User: The target is a bacterial YecH family metal-binding protein: MSEDNKQIHGHAVMDMMIAADKPYSRETLRAEIIQRYGEDARFYTCSASDLDADELIDFLEAHGKFAGADSSFRVDPSKRCADDE

The starting antibody Fv is: VH: EVQLQESGPSLVKPSQTLSLTCSVTGDSITSHLWSWIRKFPGNKLEYMGYIFKDGSILYHPSLKSRISITRDTSKNQYYLQLNSVTTEDTATYYCAREPYPYWGQGTSVTVSS VL: DIVLTQSPATLSVTPGDSVSLSCRASQSVSNEFHWYQQKSHESPRLLIKYATERASGIPSRFSGSGSGTDFTLSINSVETEDFGMYFCQQGLILLHTFGGGTKLEIK

The predicted pose of the binder on its target:
Amino acid sequence: MSEDNKQIHGHAVMDMMIAADKPYSRETLRAEIIQRYGEDARFYTCSASDLDADELIDFLEAHGKFAGADSSFRVDPSKRCADDE
Amino acid sequence: EVQLQESGPSLVKPSQTLSLTCSVTGDSITSHLWSWIRKFPGNKLEYMGYIFKDGSILYHPSLKSRISITRDTSKNQYYLQLNSVTTEDTATYYCAREPYPYWGQGTSVTVSS
Amino acid sequence: DIVLTQSPATLSVTPGDSVSLSCRASQSVSNEFHWYQQKSHESPRLLIKYATERASGIPSRFSGSGSGTDFTLSINSVETEDFGMYFCQQGLILLHTFGGGTKLEIK
């Protein structure tokens, strides 16, 4: 259950995207999250824990962390502030 | 500026419930992630649990059966209850604002008969 | 849990010496890594956040380096007020964890 899974900070995914320096679609982002952290990985932000990859992507999008088109977006590095997650 | 102040008893008997309050001024408890941390004799630090901005809570697995963290947003306070304490719960207890915690002053709690 | 191993456990120095404190993580914590100072009867004080960023008000003689699993806190020209405990902390994976500490003491 969620207590047995790692709760990885959402910063890790944003940093992964920044380091990759390429645009993403939701599908390619989900695939890279799963490849890097595993299908069972769980994430947290200052707002909540126990998010799966899709829920984390939804959170980041809803909080304005992505810039660009829906099928070709990046993290805006200026939006990576830890206090605003 | 943000200030955190722990309050509660300094002495609790074994099997009783330890209850602590964190009073926060200068910031809203609904705007950040908050935690309880304790420091044991011998300088070991341990996170006990977190309360998230949405009010949800995550506990240390070893404490899950006997810990409760709650908040009162109207008083800008959050609380720790630790049931069924033993002498191994003797520690200094801190409340903190995450993610790189800003610590309260700490309150020393001794569990002794 | 992510285990943080600090070394050395104790570091005895004369004021004016420059020192390095090591912290190693059992798995990568990226840059979600912080350093604290704690003096007797005080709460911990944030020194370095995100591996390399000095916290507000921290003297420039403190610096942090490293990423992933190996992290270093450096104190250039130790002053008498610097003696005390130093803790590392990972902030990537819940529950967050601390190292066992390094005591910096006068030789």

Where do they meet?

Advisor: The heavy chain sits against the target's Tyr44 to Ser49 stretch. The light chain covers target Lys6 to His11 and reaches Tyr44 and Arg80. Numbering is sequential along each chain. All structures and binding effects here come from computational prediction, not measurement.

User: The first trial swaps light-chain asparagine 31 to arginine, in CDR-L1. The asparagine grazes target Asp15 and Arg80. What happens?

Advisor: It comes out ahead in the prediction and becomes the reference. Arg31 forms a salt bridge with Asp15 and packs on Arg80, which probably outweighs the neighbouring positive charge.

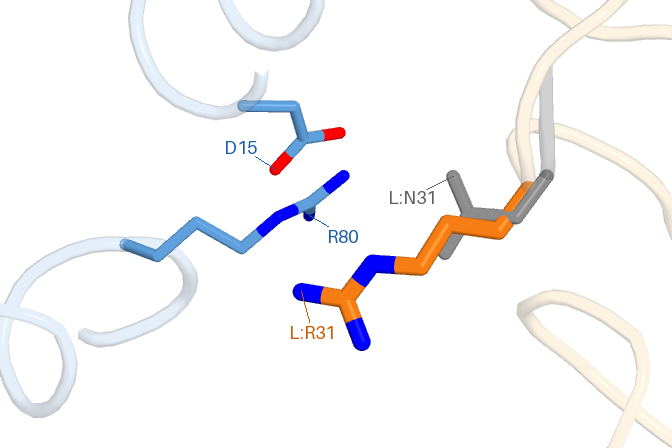
Light-chain asparagine 31 to arginine near target Asp15 and Arg80, with the old side chain gray, the new orange and the target blue. Here and below, any dashes link polar atoms that lie close in one sampled model; the text follows the consensus of the predictions, so the two can differ.

User: What about heavy-chain leucine 33 to serine, in CDR-H1? The leucine packs on target Cys46.

Advisor: That ranks lower. Serine hydrogen-bonds to the Cys46 backbone, but heavy-chain Lys53 loses its own bond there. Nonpolar cover seems to suit this cysteine better.

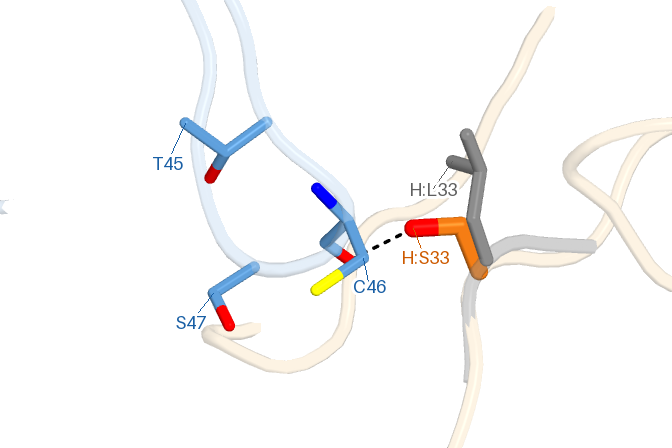
Heavy-chain leucine 33 to serine, with target Thr45, Cys46 and Ser47.

User: Suppose light-chain arginine 31 to asparagine comes with tyrosine 50 to arginine. Arg31 pairs with target Asp15, while Tyr50, in CDR-L2, packs on His11 and Cys81.

Advisor: The pair falls behind in the prediction. The salt bridge and ring packing disappear, and Arg50 sits near target Arg80, where repulsion may add to the cost.

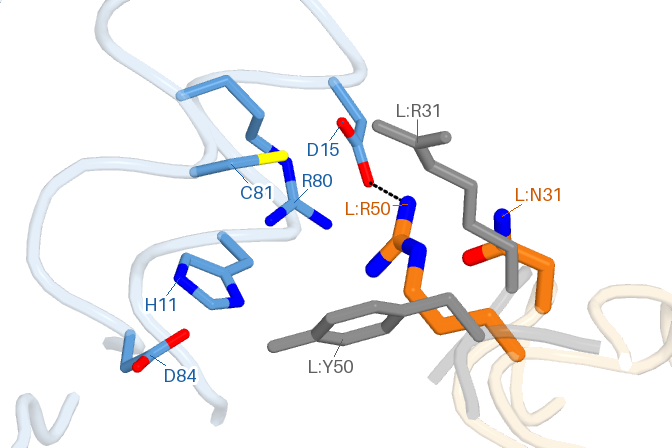
Light-chain arginine 31 to asparagine and tyrosine 50 to arginine, with target His11, Asp15 and Arg80.

User: And light-chain serine 30 to leucine with glycine 91 to serine? Ser30 brushes target Asp15, and the Gly91 backbone, in CDR-L3, bonds to Tyr44.

Advisor: Together they are expected to enhance affinity, and both enter the reference. Leu30 packs on target Ala12, Ser91 keeps the bond, and light-chain Lys49 gains a salt bridge with target Glu85. Added nonpolar contact may help, though neither swap is tested alone.

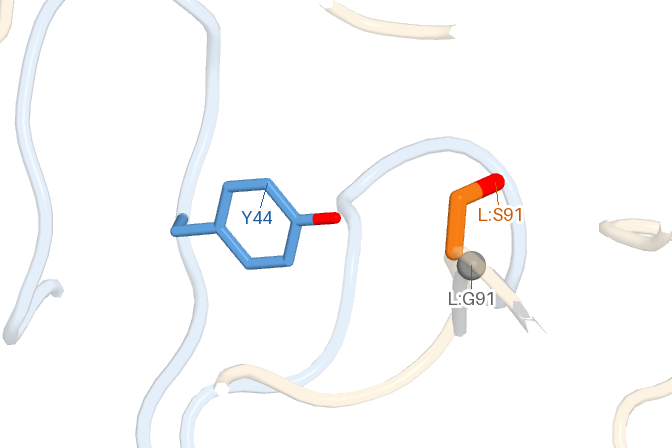
Light-chain glycine 91 to serine, with target Tyr44.

User: Take heavy-chain phenylalanine 52 to leucine with light-chain leucine 92 to arginine. Phe52, in CDR-H2, lies across target Tyr44 and Ser47 to Ser49. Leu92 packs on Ile8 and bonds backbone to backbone with His9.

Advisor: This ranks far lower. The complex has no reliably predicted arrangement, so contacts cannot show which swap is responsible.

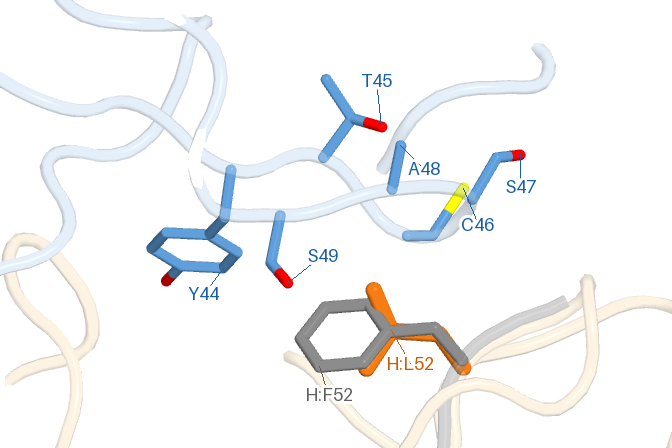
Heavy-chain phenylalanine 52 to leucine, with target Tyr44 to Ser49.

User: Light-chain Leu30 rests on target Ala12. How does leucine 30 to phenylalanine fare?

Advisor: It is expected to reduce affinity sharply. The ring leaves Ala12 and only skims target Arg36, suggesting it fits this spot poorly.

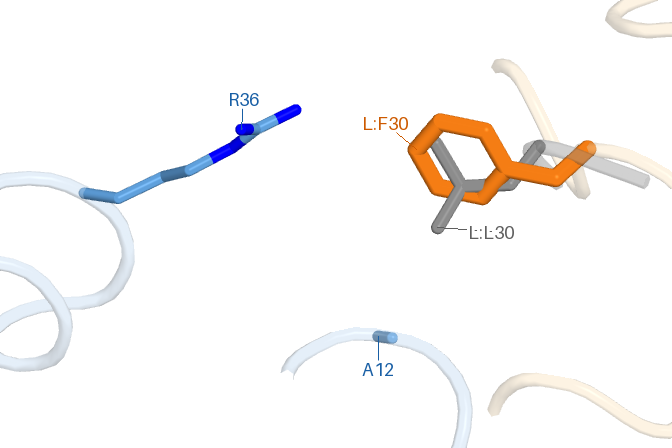
Light-chain leucine 30 to phenylalanine, with target Ala12 and Arg36.

User: Consider heavy-chain tyrosine 100 to valine with light-chain glutamate 32 to isoleucine. Tyr100, in CDR-H3, grazes target Asp84 and Glu85. Glu32 hydrogen-bonds to His11 and pairs with Arg80, close to the like-charged Asp15.

Advisor: The prediction puts this far behind. Val100 makes no lasting contact, and Ile32 packs on target His9, His11 and Ala12 without polar bonds. Losing those bonds may matter, but the two swaps aren't separated.

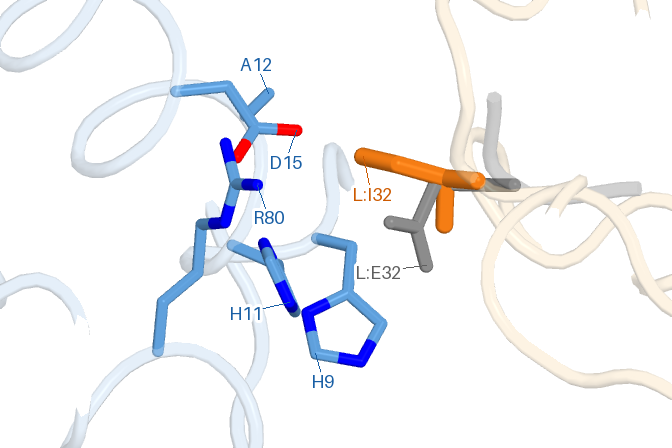
Light-chain glutamate 32 to isoleucine, with target His9, His11, Ala12 and Arg80.

User: What of heavy-chain serine 56 to valine? The serine lightly touches target Ala48 and Ser49.

Advisor: It ranks lower. Valine just brushes Ser49, and heavy-chain Lys53 and Asp54 lose their backbone bonds to target Cys46 and Ser47. Its branched side chain may shift CDR-H2.

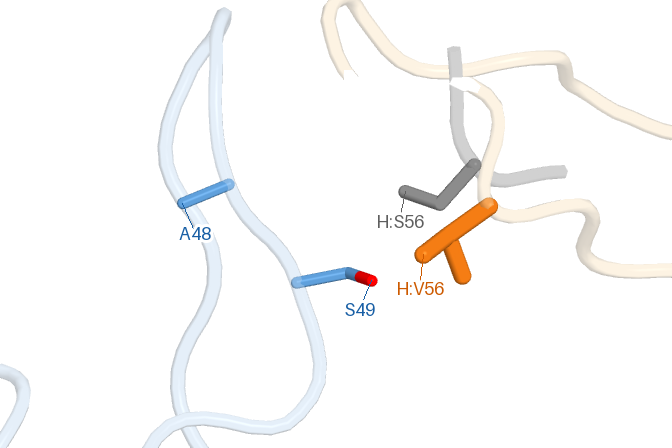
Heavy-chain serine 56 to valine, with target Ala48 and Ser49.

User: And light-chain glutamate 32 to tyrosine, where the acid holds target His11 and Arg80?

Advisor: A large drop in affinity is predicted. Tyrosine hydrogen-bonds to Asp15 and the backbone of His11 and Ala12, but the Arg80 salt bridge goes, as does packing by light-chain Leu30 and Tyr50. The ring likely crowds a site that prefers an acid.

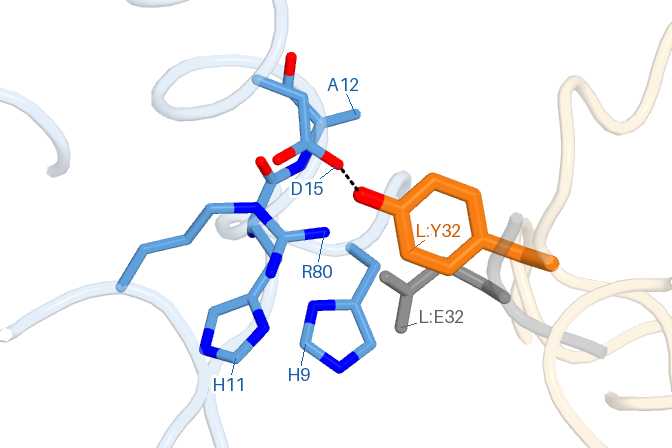
Light-chain glutamate 32 to tyrosine, with target His11, Ala12, Asp15 and Arg80.

User: How about light-chain glutamate 32 to aspartate, at that same His11 and Arg80 contact, with heavy-chain aspartate 54 to asparagine? Asp54 bonds backbone to backbone with target Ser47 and packs on Ala48.

Advisor: This ranks higher and becomes the reference. Asp32 keeps both partners while staying clear of target Asp15, and Asn54 adds a bond to the Ser47 backbone. Light-chain Gln27 now bonds to target Lys6, though Lys49 loses its salt bridge. Less repulsion or the extra bonds could explain the gain.

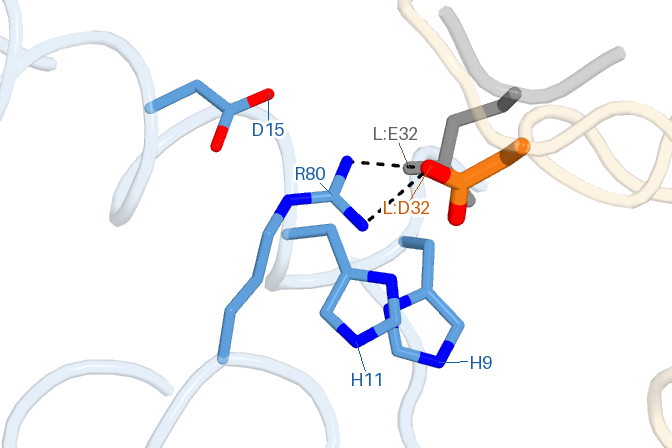
Light-chain glutamate 32 to aspartate, with target His11, Asp15 and Arg80.

User: Heavy-chain Phe52 covers target Tyr44, Thr45 and Ser47 to Ser49. What does phenylalanine 52 to isoleucine do?

Advisor: It comes out behind in the prediction. Isoleucine reaches only Ala48 and Ser49, and the loop's backbone bonds to Cys46 and Ser47 vanish. The flat ring probably helps seat the loop.

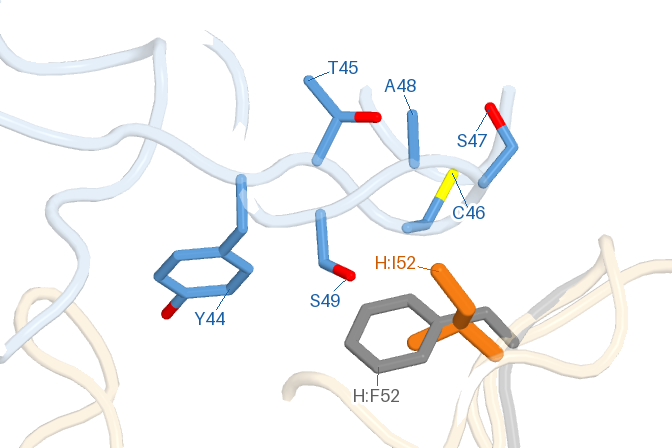
Heavy-chain phenylalanine 52 to isoleucine, with target Tyr44 to Ser49.

User: Take heavy-chain lysine 53 to alanine with light-chain histidine 96 to methionine. Lys53 packs on target Cys46 and Ser47 besides its backbone bond, and His96 hydrogen-bonds to Tyr44.

Advisor: The ranking barely moves, so the reference stays. Ala53 retains the backbone bond and Met96 packs on Tyr44. Neither original side chain looks essential, unless the effects cancel.

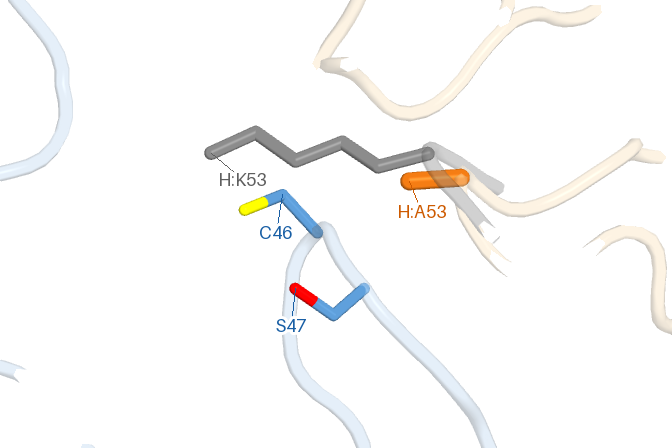
Heavy-chain lysine 53 to alanine, with target Cys46 and Ser47.

User: What about heavy-chain lysine 53 to tyrosine, at that Cys46 and Ser47 contact, plus light-chain leucine 30 to tyrosine? Leu30 now packs on target Ala12 and Asp15.

Advisor: They rank much lower. Tyr30 keeps that packing and bonds to target Arg36, and Tyr53 bonds to Ser47, but the backbone-to-backbone bonds at heavy-chain 53 and 54 are lost. Either ring may be too bulky.

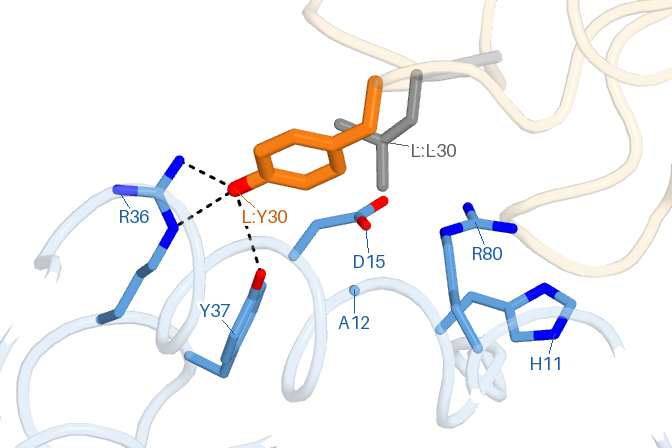
Light-chain leucine 30 to tyrosine, with target Ala12, Asp15 and Arg36.

User: And heavy-chain phenylalanine 52 to tryptophan with light-chain serine 91 to glutamate? Phe52 spans the target's Tyr44 to Ser49 stretch, and the Ser91 backbone bonds to Tyr44.

Advisor: These are expected to reduce affinity greatly. Trp52 adds contact with target Cys46, but heavy-chain Leu33 and Lys53 lose theirs. Glu91 keeps its bond. The larger ring may displace its neighbours, or the new charge may be unwelcome.

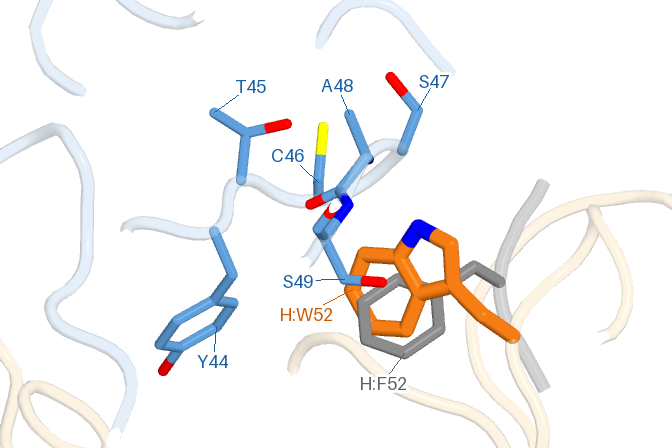
Heavy-chain phenylalanine 52 to tryptophan, with target Tyr44 to Ser49.

User: Light-chain Leu95 makes no consistent target contact. What about leucine 95 to proline?

Advisor: It comes out about level in the prediction and isn't kept. Proline makes no steady contact either, which likely explains the tolerance, although light-chain Gln27 loses its bond.

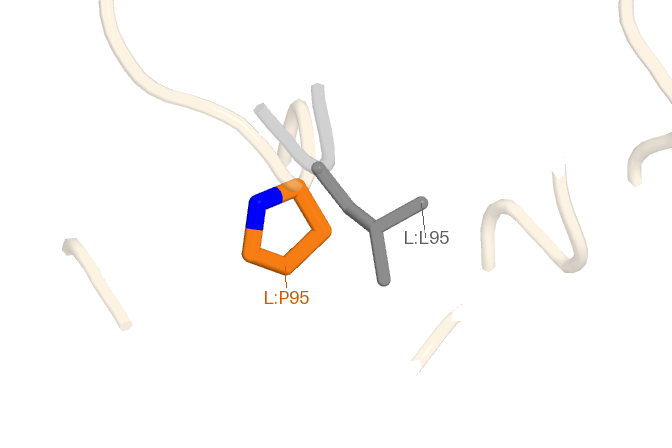
Light-chain leucine 95 to proline, with no target residue close enough to draw.

User: Suppose light-chain leucine 30 to serine comes with aspartate 32 to glutamate. Leu30 covers target Ala12 and Asp15, while Asp32 holds His11 and Arg80.

Advisor: Restoring these starting residues ranks lower. Ser30 loses the packing and Glu32 again approaches Asp15. Both plausibly cost something, even though light-chain Arg31 regains an Asp15 salt bridge that the reference lacks.

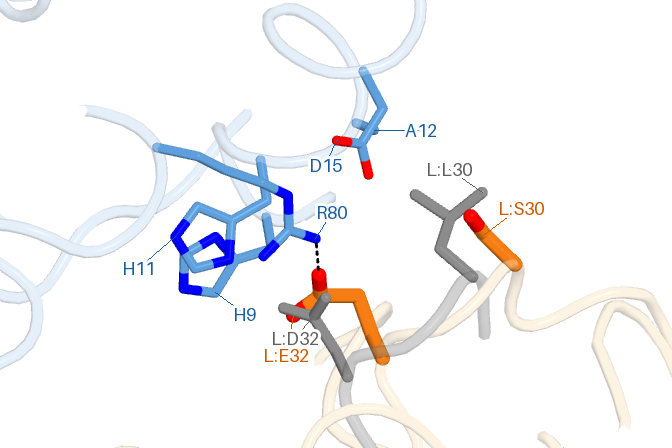
Light-chain leucine 30 to serine and aspartate 32 to glutamate, with target His11, Ala12, Asp15 and Arg80.

User: And heavy-chain leucine 58 to phenylalanine? The leucine skims target Gln7 and Ser49.

Advisor: Predicted affinity is essentially unchanged, so the reference stands. Phe58 packs on Gln7, but that contact apparently adds little.

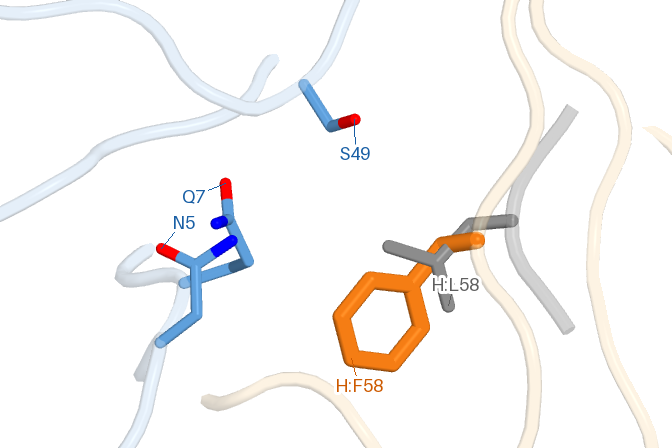
Heavy-chain leucine 58 to phenylalanine, with target Asn5, Gln7 and Ser49.

User: Which design is best overall?

Advisor: The reference from trial 10 ranks far above the start, with a confidently predicted interface. It carries heavy-chain Asn54 and light-chain Leu30, Arg31, Asp32 and Ser91: VH: EVQLQESGPSLVKPSQTLSLTCSVTGDSITSHLWSWIRKFPGNKLEYMGYIFKNGSILYHPSLKSRISITRDTSKNQYYLQLNSVTTEDTATYYCAREPYPYWGQGTSVTVSS VL: DIVLTQSPATLSVTPGDSVSLSCRASQSVLRDFHWYQQKSHESPRLLIKYATERASGIPSRFSGSGSGTDFTLSINSVETEDFGMYFCQQSLILLHTFGGGTKLEIK

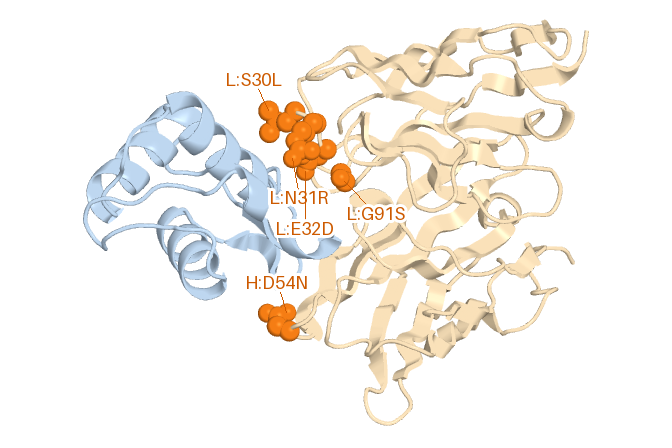
The final complex, target pale blue and binder pale orange, with side chains that differ from the start as orange spheres.

User: What does this target want from a binder?

Advisor: In the heavy chain, the predictions favor leucine at 33 against target Cys46, phenylalanine at 52 across Tyr44 to Ser49, and backbone bonds from 53 and 54 to Cys46 and Ser47.

In the light chain, they favor leucine at 30 on target Ala12, arginine at 31 near Asp15 and Arg80, and an acid at 32, probably aspartate, for His11 and Arg80. The best design also keeps Tyr50 on target His11, and positions 91 to 94 against target Lys6 to His9 and Tyr44.

They disfavor aromatic rings at light-chain 30 and 32, loss of the charge at 32, and swaps that unseat CDR-H2, such as valine at heavy-chain 56. Extra contacts tend not to pay when they displace existing ones.